Target, a transcriptional regulator from Azospirillum sp. (possibly a single domain of it): MKDEALSMAISKAGGVTRLAEALGITTEAVYQWERCPQRRVLAVVAATGGKVKAYQLRPDLYPAPAPRKRRAPLDTPKQQSAQP

Starting binder, a nanobody of 117 residues: QVQLQESGGGLVQAGGSLRLSCKASGITVSKYIMTWYRQAPGKERELVALILLLGNTATVDSVKGRFTISRDNVQNTVYLEMNNLKPEDTAVYYCNAYSDRRNEEYWGQGTQVTVSS

In silico complex, binder last:
């Protein structure tokens, strides 16, 4: 089962073959990924031209940017729980 | 014999700029994923920026807009241009060349960057 963010990244990079070429790996290696490997996150981001973000590929490793609130500064900007 | 030689580090005031170079010999930089890592005292080594075989680049969010990786295939050299430096950027910076297909990984010995406030 391939992770949704990884599937999107493959599409935005131009397909499995194009992603593999950009990273200098085999198409078989990409096919075997169920989620983006930790060591490949920023390379995959680069291959998509930044259209898929690190925090989308591996939210367990890269925190999402803080939400942008224009009118409600009373919101607590940080969640303390990193629990799934 | 493969060598990655970093240079361009040093002491700089906050807000200043440095340009790091990674001169490669024994490999062709465009055939490897070239990456700058850094390691601050007491912290794990972290990826800073990379450039892919086809020339796409990425940087981590903490340096986005301040650091730029580039590659000169004629000089066989990778650069990290660092602008608006902050004390938090203080670290040893390492050049890395990686090819999964070749099962090869090479590291430079590092260059110290120190940003004073």
């Amino acid at each position: 089962m391939k992770d949704e963010a990884l599937s999107m990244a493959i599409s935005k990079a131009g397909g499995v073959t194009r992603l593999a070429e950009a990273l200098g790996i085999t198409t078989e290696a990409v096919y075997q990924w169920e989620r983006c490997p930790q060591r490949r996150v920023l390379a995959v981001v680069a291959a998509t031209g930044g259209k898929v973000k690190a925090y989308q590929l591996r939210p367990d490793l890269y925190p999402a940017p803080a939400p942008r609130k224009r009118r409600a500064p009373l919101d607590t900007p940080k969640q303390q729980s990193a629990q799934p | 014999q493969v060598q990655l030689q970093e240079s361009g580090g040093g002491l700089v005031q906050a807000g200043g700029s440095l340009r790091l170079s990674c001169k490669a010999s024994g490999i062709t930089v465009s055939k490897y994923i070239m990456t700058w890592y850094r390691q601050a005292p007491g912290k794990e080594r972290e990826l800073v920026a990379l450039i892919l075989l086809l020339g796409n680049t990425a940087t981590v969010d903490s340096v986005k807009g301040r650091f730029t990786i580039s590659r000169d295939n004629v000089q066989n050299t990778v650069y990290l241009e660092m602008n608006n430096l902050k004390p938090e950027d203080t670290a040893v910076y390492y050049c890395n060349a990686y090819s999964d297909r070749r099962n090869e990984e090479y590291w430079g010995q590092g260059t110290q960057v120190t940003v004073s406030s």

The site includes the target's helical residues Arg18, Glu21, Ala22, Leu23, Arg39, Arg40, Leu42, Ala43, Ala46 and Ala47, and its loop residues Gly24, Ile25 and Thr26. Numbering is sequential along each chain, with no antibody scheme applied. All structures and binding outcomes here are computed predictions, and none is measured. Each candidate is built on and compared with the template, meaning the best design so far. Replacements are always in the nanobody.

The first candidate is L54F, in CDR2. The starting design has no reliable pose, so Leu54 has no known contacts. Predicted affinity is essentially unchanged, and the template stays. With phenylalanine, the nanobody still cannot be placed with confidence.

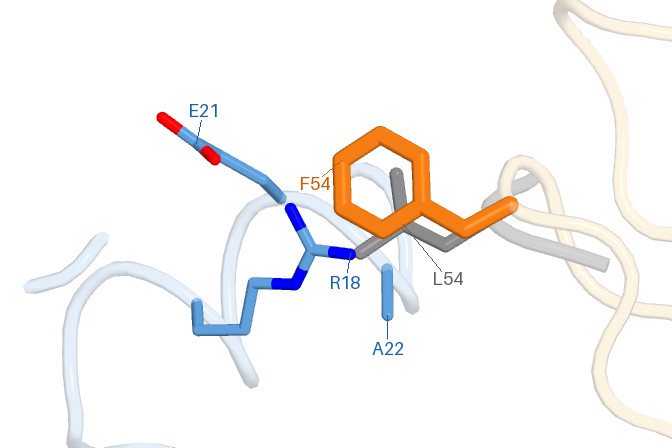
L54F near target Arg18, Glu21 and Ala22, with the old binder laid onto the new pose (old side chain gray, new one orange, target residues blue). In every panel, a dashed line is a polar contact in that particular model; the discussion ignores those that don't recur across predictions.

N56Q lengthens another CDR2 residue, Asn56, whose contacts are likewise unknown. Predicted affinity increases greatly, and this becomes the template. The nanobody now has a defined pose, with Gln56 against the target's Ala46 and Ala47. The extra methylene probably lets the side chain reach and cover these small nonpolar residues.

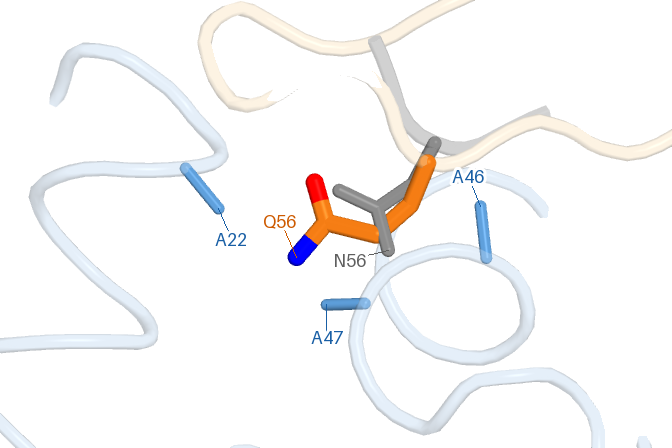
N56Q with target Ala22, Ala46 and Ala47.

L53Y replaces a CDR2 leucine that lies against target Ala22 and Gly24 and forms a backbone-to-backbone hydrogen bond with Ala22. The candidate ranks far worse. No dependable pose remains, perhaps because the ring is too bulky so close to the target's main chain.

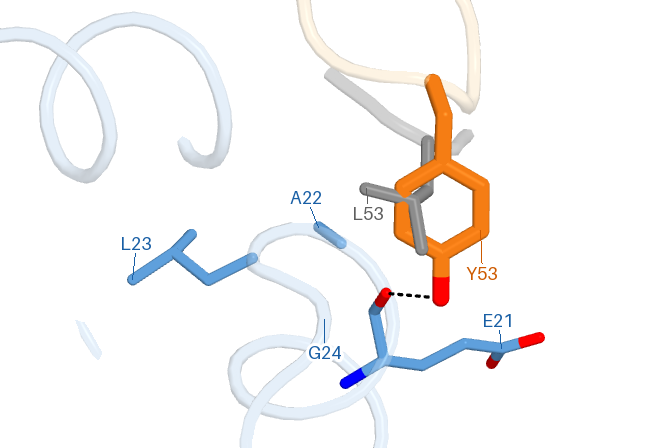
L53Y with target Glu21, Ala22, Leu23 and Gly24.

L52Y/L54F changes two CDR2 leucines. Leu52 nestles among target Ala22, Leu23, Ala43, Ala46 and Ala47, while Leu54 touches Arg18, Glu21 and Ala22. The pair is predicted to impair binding severely. The pose becomes uncertain. Crowding around position 52 is plausible, but either ring could be responsible.

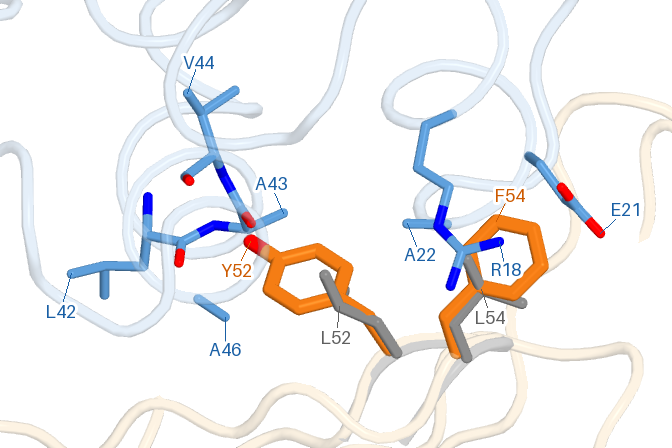
L52Y/L54F laid onto the earlier pose, with target Arg18, Glu21, Ala22, Leu42, Ala43, Val44 and Ala46.

L53N puts a small amide where leucine meets target Ala22 and Gly24. Predicted affinity decreases sharply. Again there is no trustworthy pose. Since asparagine is no larger than leucine, the likely cost is the loss of nonpolar surface.

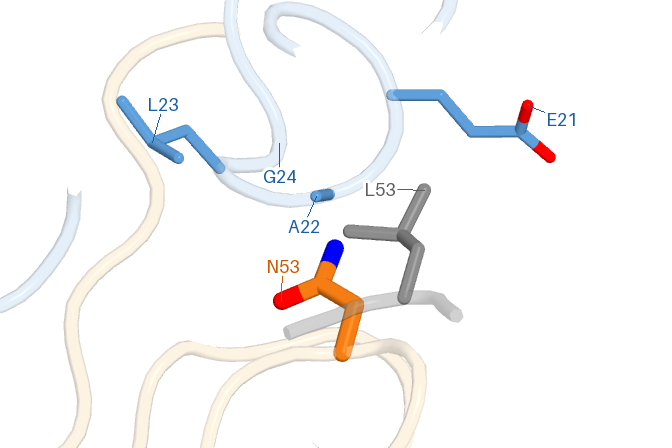
L53N with target Glu21, Ala22, Leu23 and Gly24.

L54Y alters the leucine resting on target Arg18, Glu21 and Ala22. It is expected to hurt binding badly. Tyr54 keeps all those neighbors and even adds a hydrogen bond to Glu21, so the contacts do not explain the result.

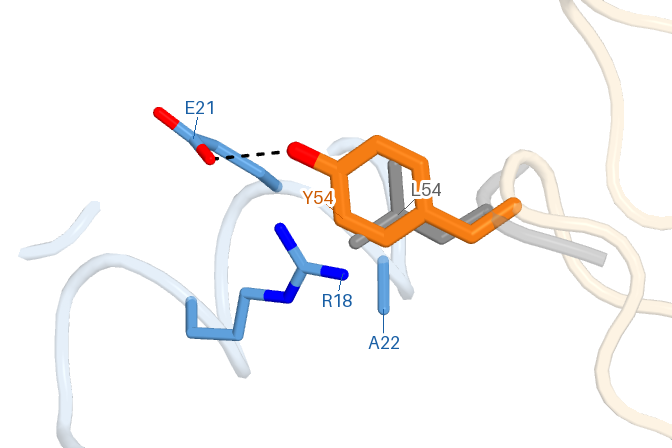
L54Y with target Arg18, Glu21 and Ala22.

L53H/A58I combines two CDR2 replacements, at the leucine beside target Ala22 and Gly24 and at an alanine touching Ala46. Together they rank much worse. His53 retains leucine's contacts, Ile58 reaches target Val45 as well as Ala46, and the pose shifts. Polarity at 53 or bulk at 58 could be the cause.

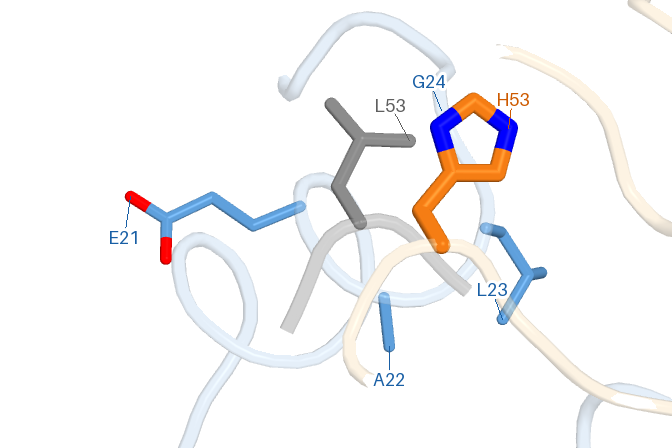
L53H with target Glu21, Ala22, Leu23 and Gly24.

D100S turns to CDR3, where Asp100 lies against target Ile25 and Arg40 and forms a salt bridge with the arginine. This is predicted to impair binding. The pose moves, and Ser100 makes only a hydrogen bond to Arg40. Its shorter reach may matter, since the packing disappears along with the charge.

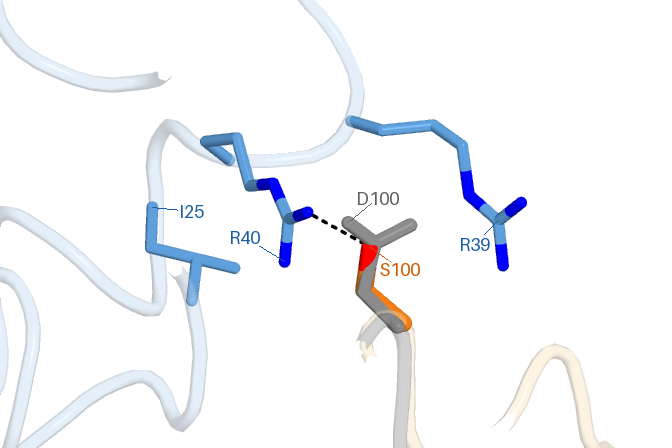
D100S with target Ile25, Arg39 and Arg40.

I33W/D100M replaces CDR1's Ile33, which touches target Leu23, and the same Arg40-paired aspartate. Predicted affinity decreases steeply. Trp33 hydrogen-bonds to the Leu23 backbone and contacts Leu23, Arg40 and Ala43, while Met100 keeps the packing without the salt bridge. The pose shifts, and the nanobody's Leu53 no longer packs against Ala22 or Gly24. The larger side chains may gain local contacts by displacing CDR2, though their effects cannot be separated.

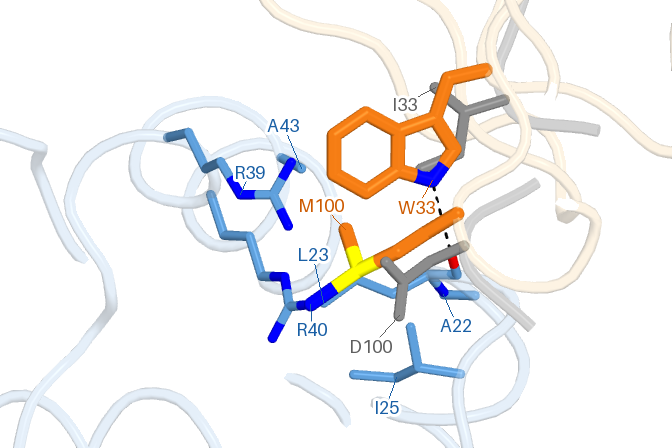
I33W/D100M with target Ala22, Leu23, Ile25, Arg39, Arg40 and Ala43.

K31R/L53I pairs a change at CDR1's Lys31, which has no lasting target contact, with one at the leucine covering Ala22 and Gly24. The candidate ranks far worse. Arg31 also stays clear of the target, and Ile53 keeps the backbone hydrogen bond but loses the packing. That loss may contribute, although neither replacement is tested alone.

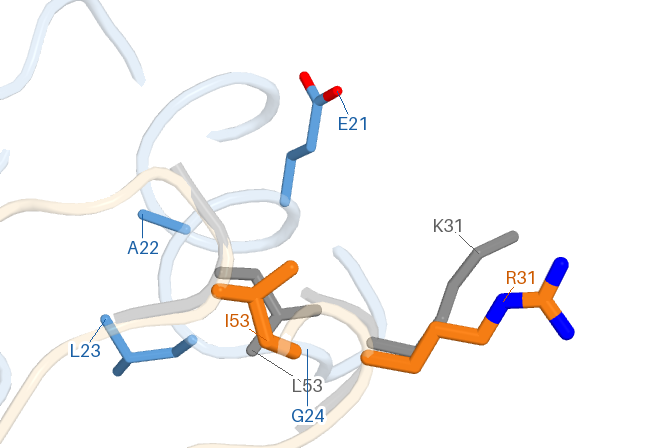
K31R/L53I with target Glu21, Ala22, Leu23 and Gly24.

S99N changes a CDR3 serine that makes no consistent contact with the target. It is predicted to improve binding and joins N56Q in the template. Asn99 only grazes target Gly24, but the pose shifts, and the nanobody's Arg101 gains a backbone-to-backbone hydrogen bond with Gly24 and contact with Thr26. The benefit is probably indirect, through the way CDR3 lies along the target loop.

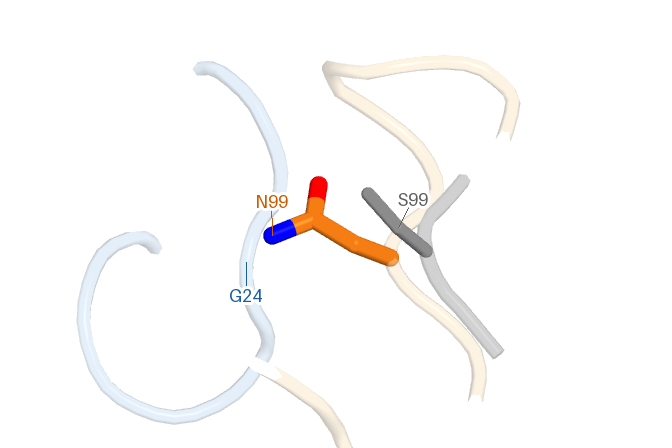
S99N with target Gly24.

Y98E replaces a CDR3 tyrosine that just brushes target Arg40. Predicted affinity increases, and the replacement is carried forward. Glu98 forms salt bridges with Arg39 and Arg40, suggesting that an acid suits this positive patch better than a loosely placed ring. The nanobody's Ala58 also gains contact with Leu42, and its Asp100 makes a backbone-to-backbone hydrogen bond with Gly24.

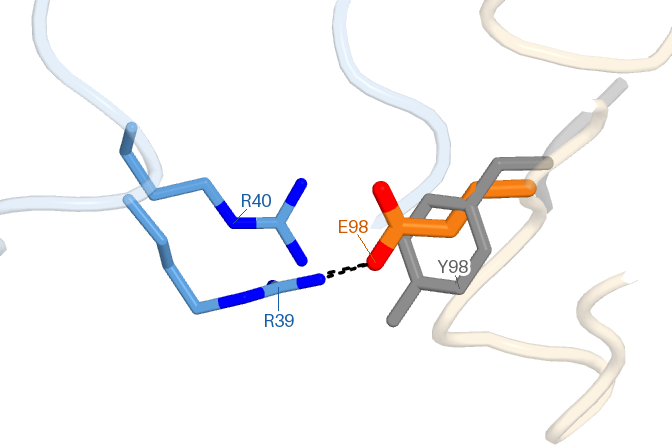
Y98E with target Arg39 and Arg40.

S30R adds a positive charge in CDR1, where Ser30 has no stable target contact. The candidate ranks about level with the template and is not kept. Arg30 finds no steady partner either, which probably explains the indifference.

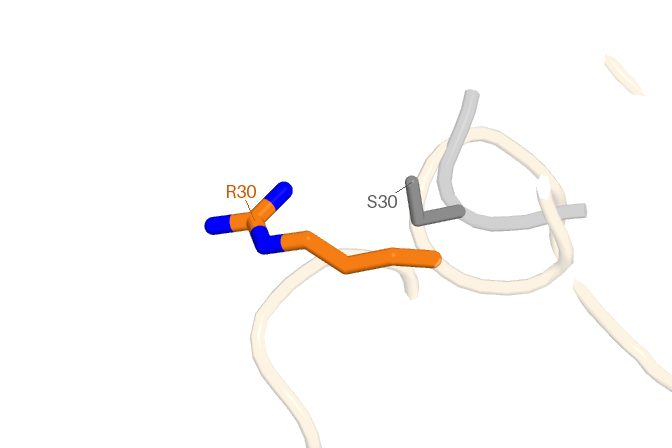
S30R, with no target residue close enough to be drawn.

Q56V puts a short, branched side chain in place of the glutamine on target Ala46 and Ala47. It is expected to hurt binding greatly. The pose is unreliable once more. Valine, like the original asparagine, is shorter than glutamine, so reach appears to matter more here than hydrophobicity.

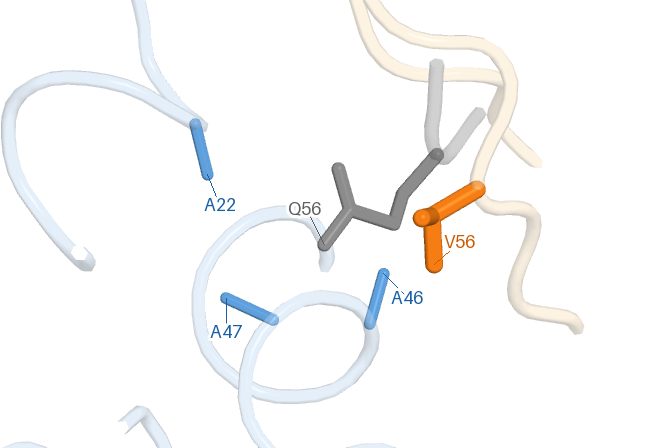
Q56V with target Ala22, Ala46 and Ala47.

L53I/E98D changes the leucine on target Ala22 and Gly24 and shortens the acid paired with Arg39 and Arg40. The combination ranks worse. In a shifted pose, Ile53 keeps only its backbone hydrogen bond, and Asp98 pairs only with Arg39. Either loss could contribute.

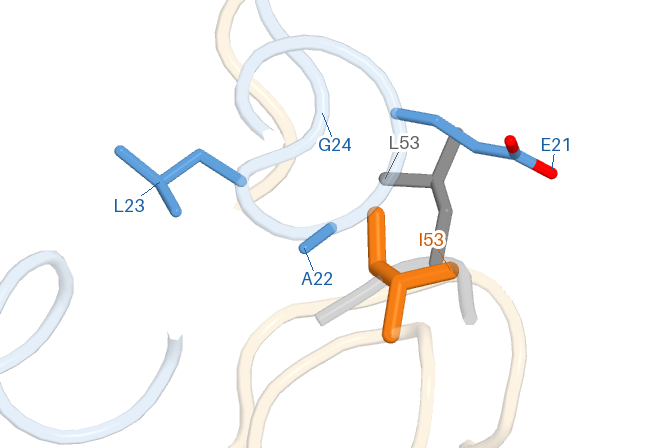
L53I with target Glu21, Ala22, Leu23 and Gly24.

I33V/L53I trims the isoleucine touching target Leu23 and again exchanges the leucine beside Ala22 and Gly24. The pair is predicted to improve binding and enters the template. Val33 still touches Leu23, and this time Ile53 packs against Ala22 while keeping the hydrogen bond. A smaller residue at 33 may let CDR2 settle closer, but neither replacement can be credited alone. The value of Ile53 seems to depend on its surroundings.

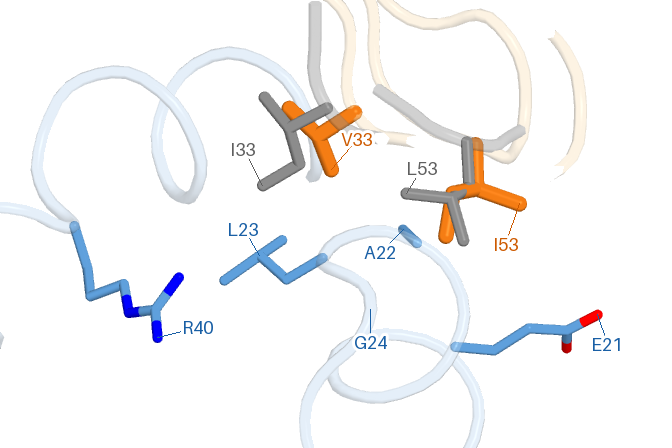
I33V/L53I with target Glu21, Ala22, Leu23, Gly24 and Arg40.

D100N removes the charge from Asp100, which now has a backbone hydrogen bond with target Gly24 and a salt bridge with Arg40. Predicted affinity hardly changes, and the template keeps aspartate. The pose shifts, and Asn100 preserves the backbone bond without the salt bridge. In this setting, shape and backbone placement appear to count for more than charge.

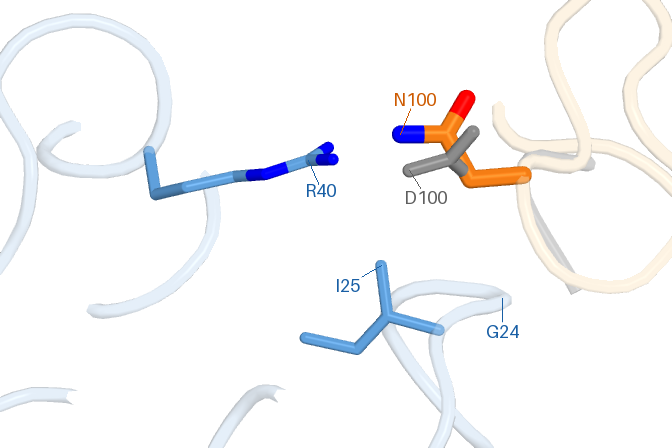
D100N with target Gly24, Ile25 and Arg40.

The best design carries I33V/L53I/N56Q/Y98E/S99N, ranks far better than the start and has a confidently predicted interface.

Its sequence: QVQLQESGGGLVQAGGSLRLSCKASGITVSKYVMTWYRQAPGKERELVALILILGQTATVDSVKGRFTISRDNVQNTVYLEMNNLKPEDTAVYYCNAENDRRNEEYWGQGTQVTVSS

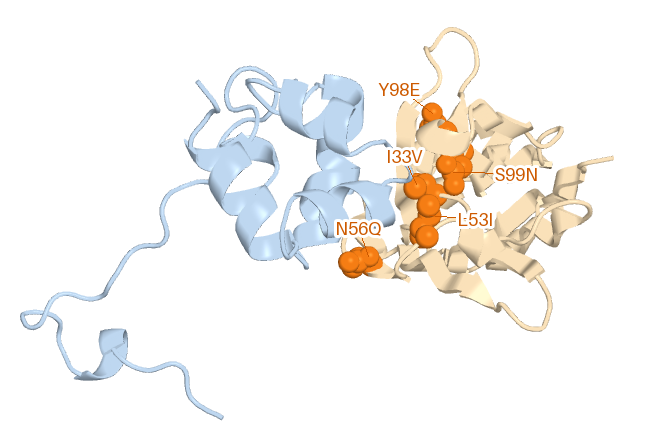
The whole final complex, with the target pale blue, the binder pale orange and side chains that differ from the start as orange spheres.

The predictions favor a binder that covers the target's alanine-rich helical surface with compact aliphatic side chains. The nanobody's Leu52 sits centrally among Ala22, Leu23, Ala43, Ala46 and Ala47. Its Leu47, Leu50 and Ala58 cover Leu42 and nearby alanines, while Leu54 meets Arg18, Glu21 and Ala22. Position 56 favors the reach of glutamine toward Ala46 and Ala47. Position 53 favors leucine, or isoleucine together with Val33, with its backbone bonded to Ala22.

In CDR3, the predictions favor Glu98 facing the target's arginines, with the Arg39 salt bridge persisting in the final design. They also favor Asn99, with which the backbones of residues 100 and 101 come to bond with Gly24. Aspartate and asparagine serve about equally at 100.

They argue against tyrosine at 53 or 54, asparagine at 53, short side chains at 56 and serine at 100. Large residues at 33, 52 and 58 are also suspect, although they appear only in paired replacements. On this surface, an added contact does not by itself raise predicted affinity.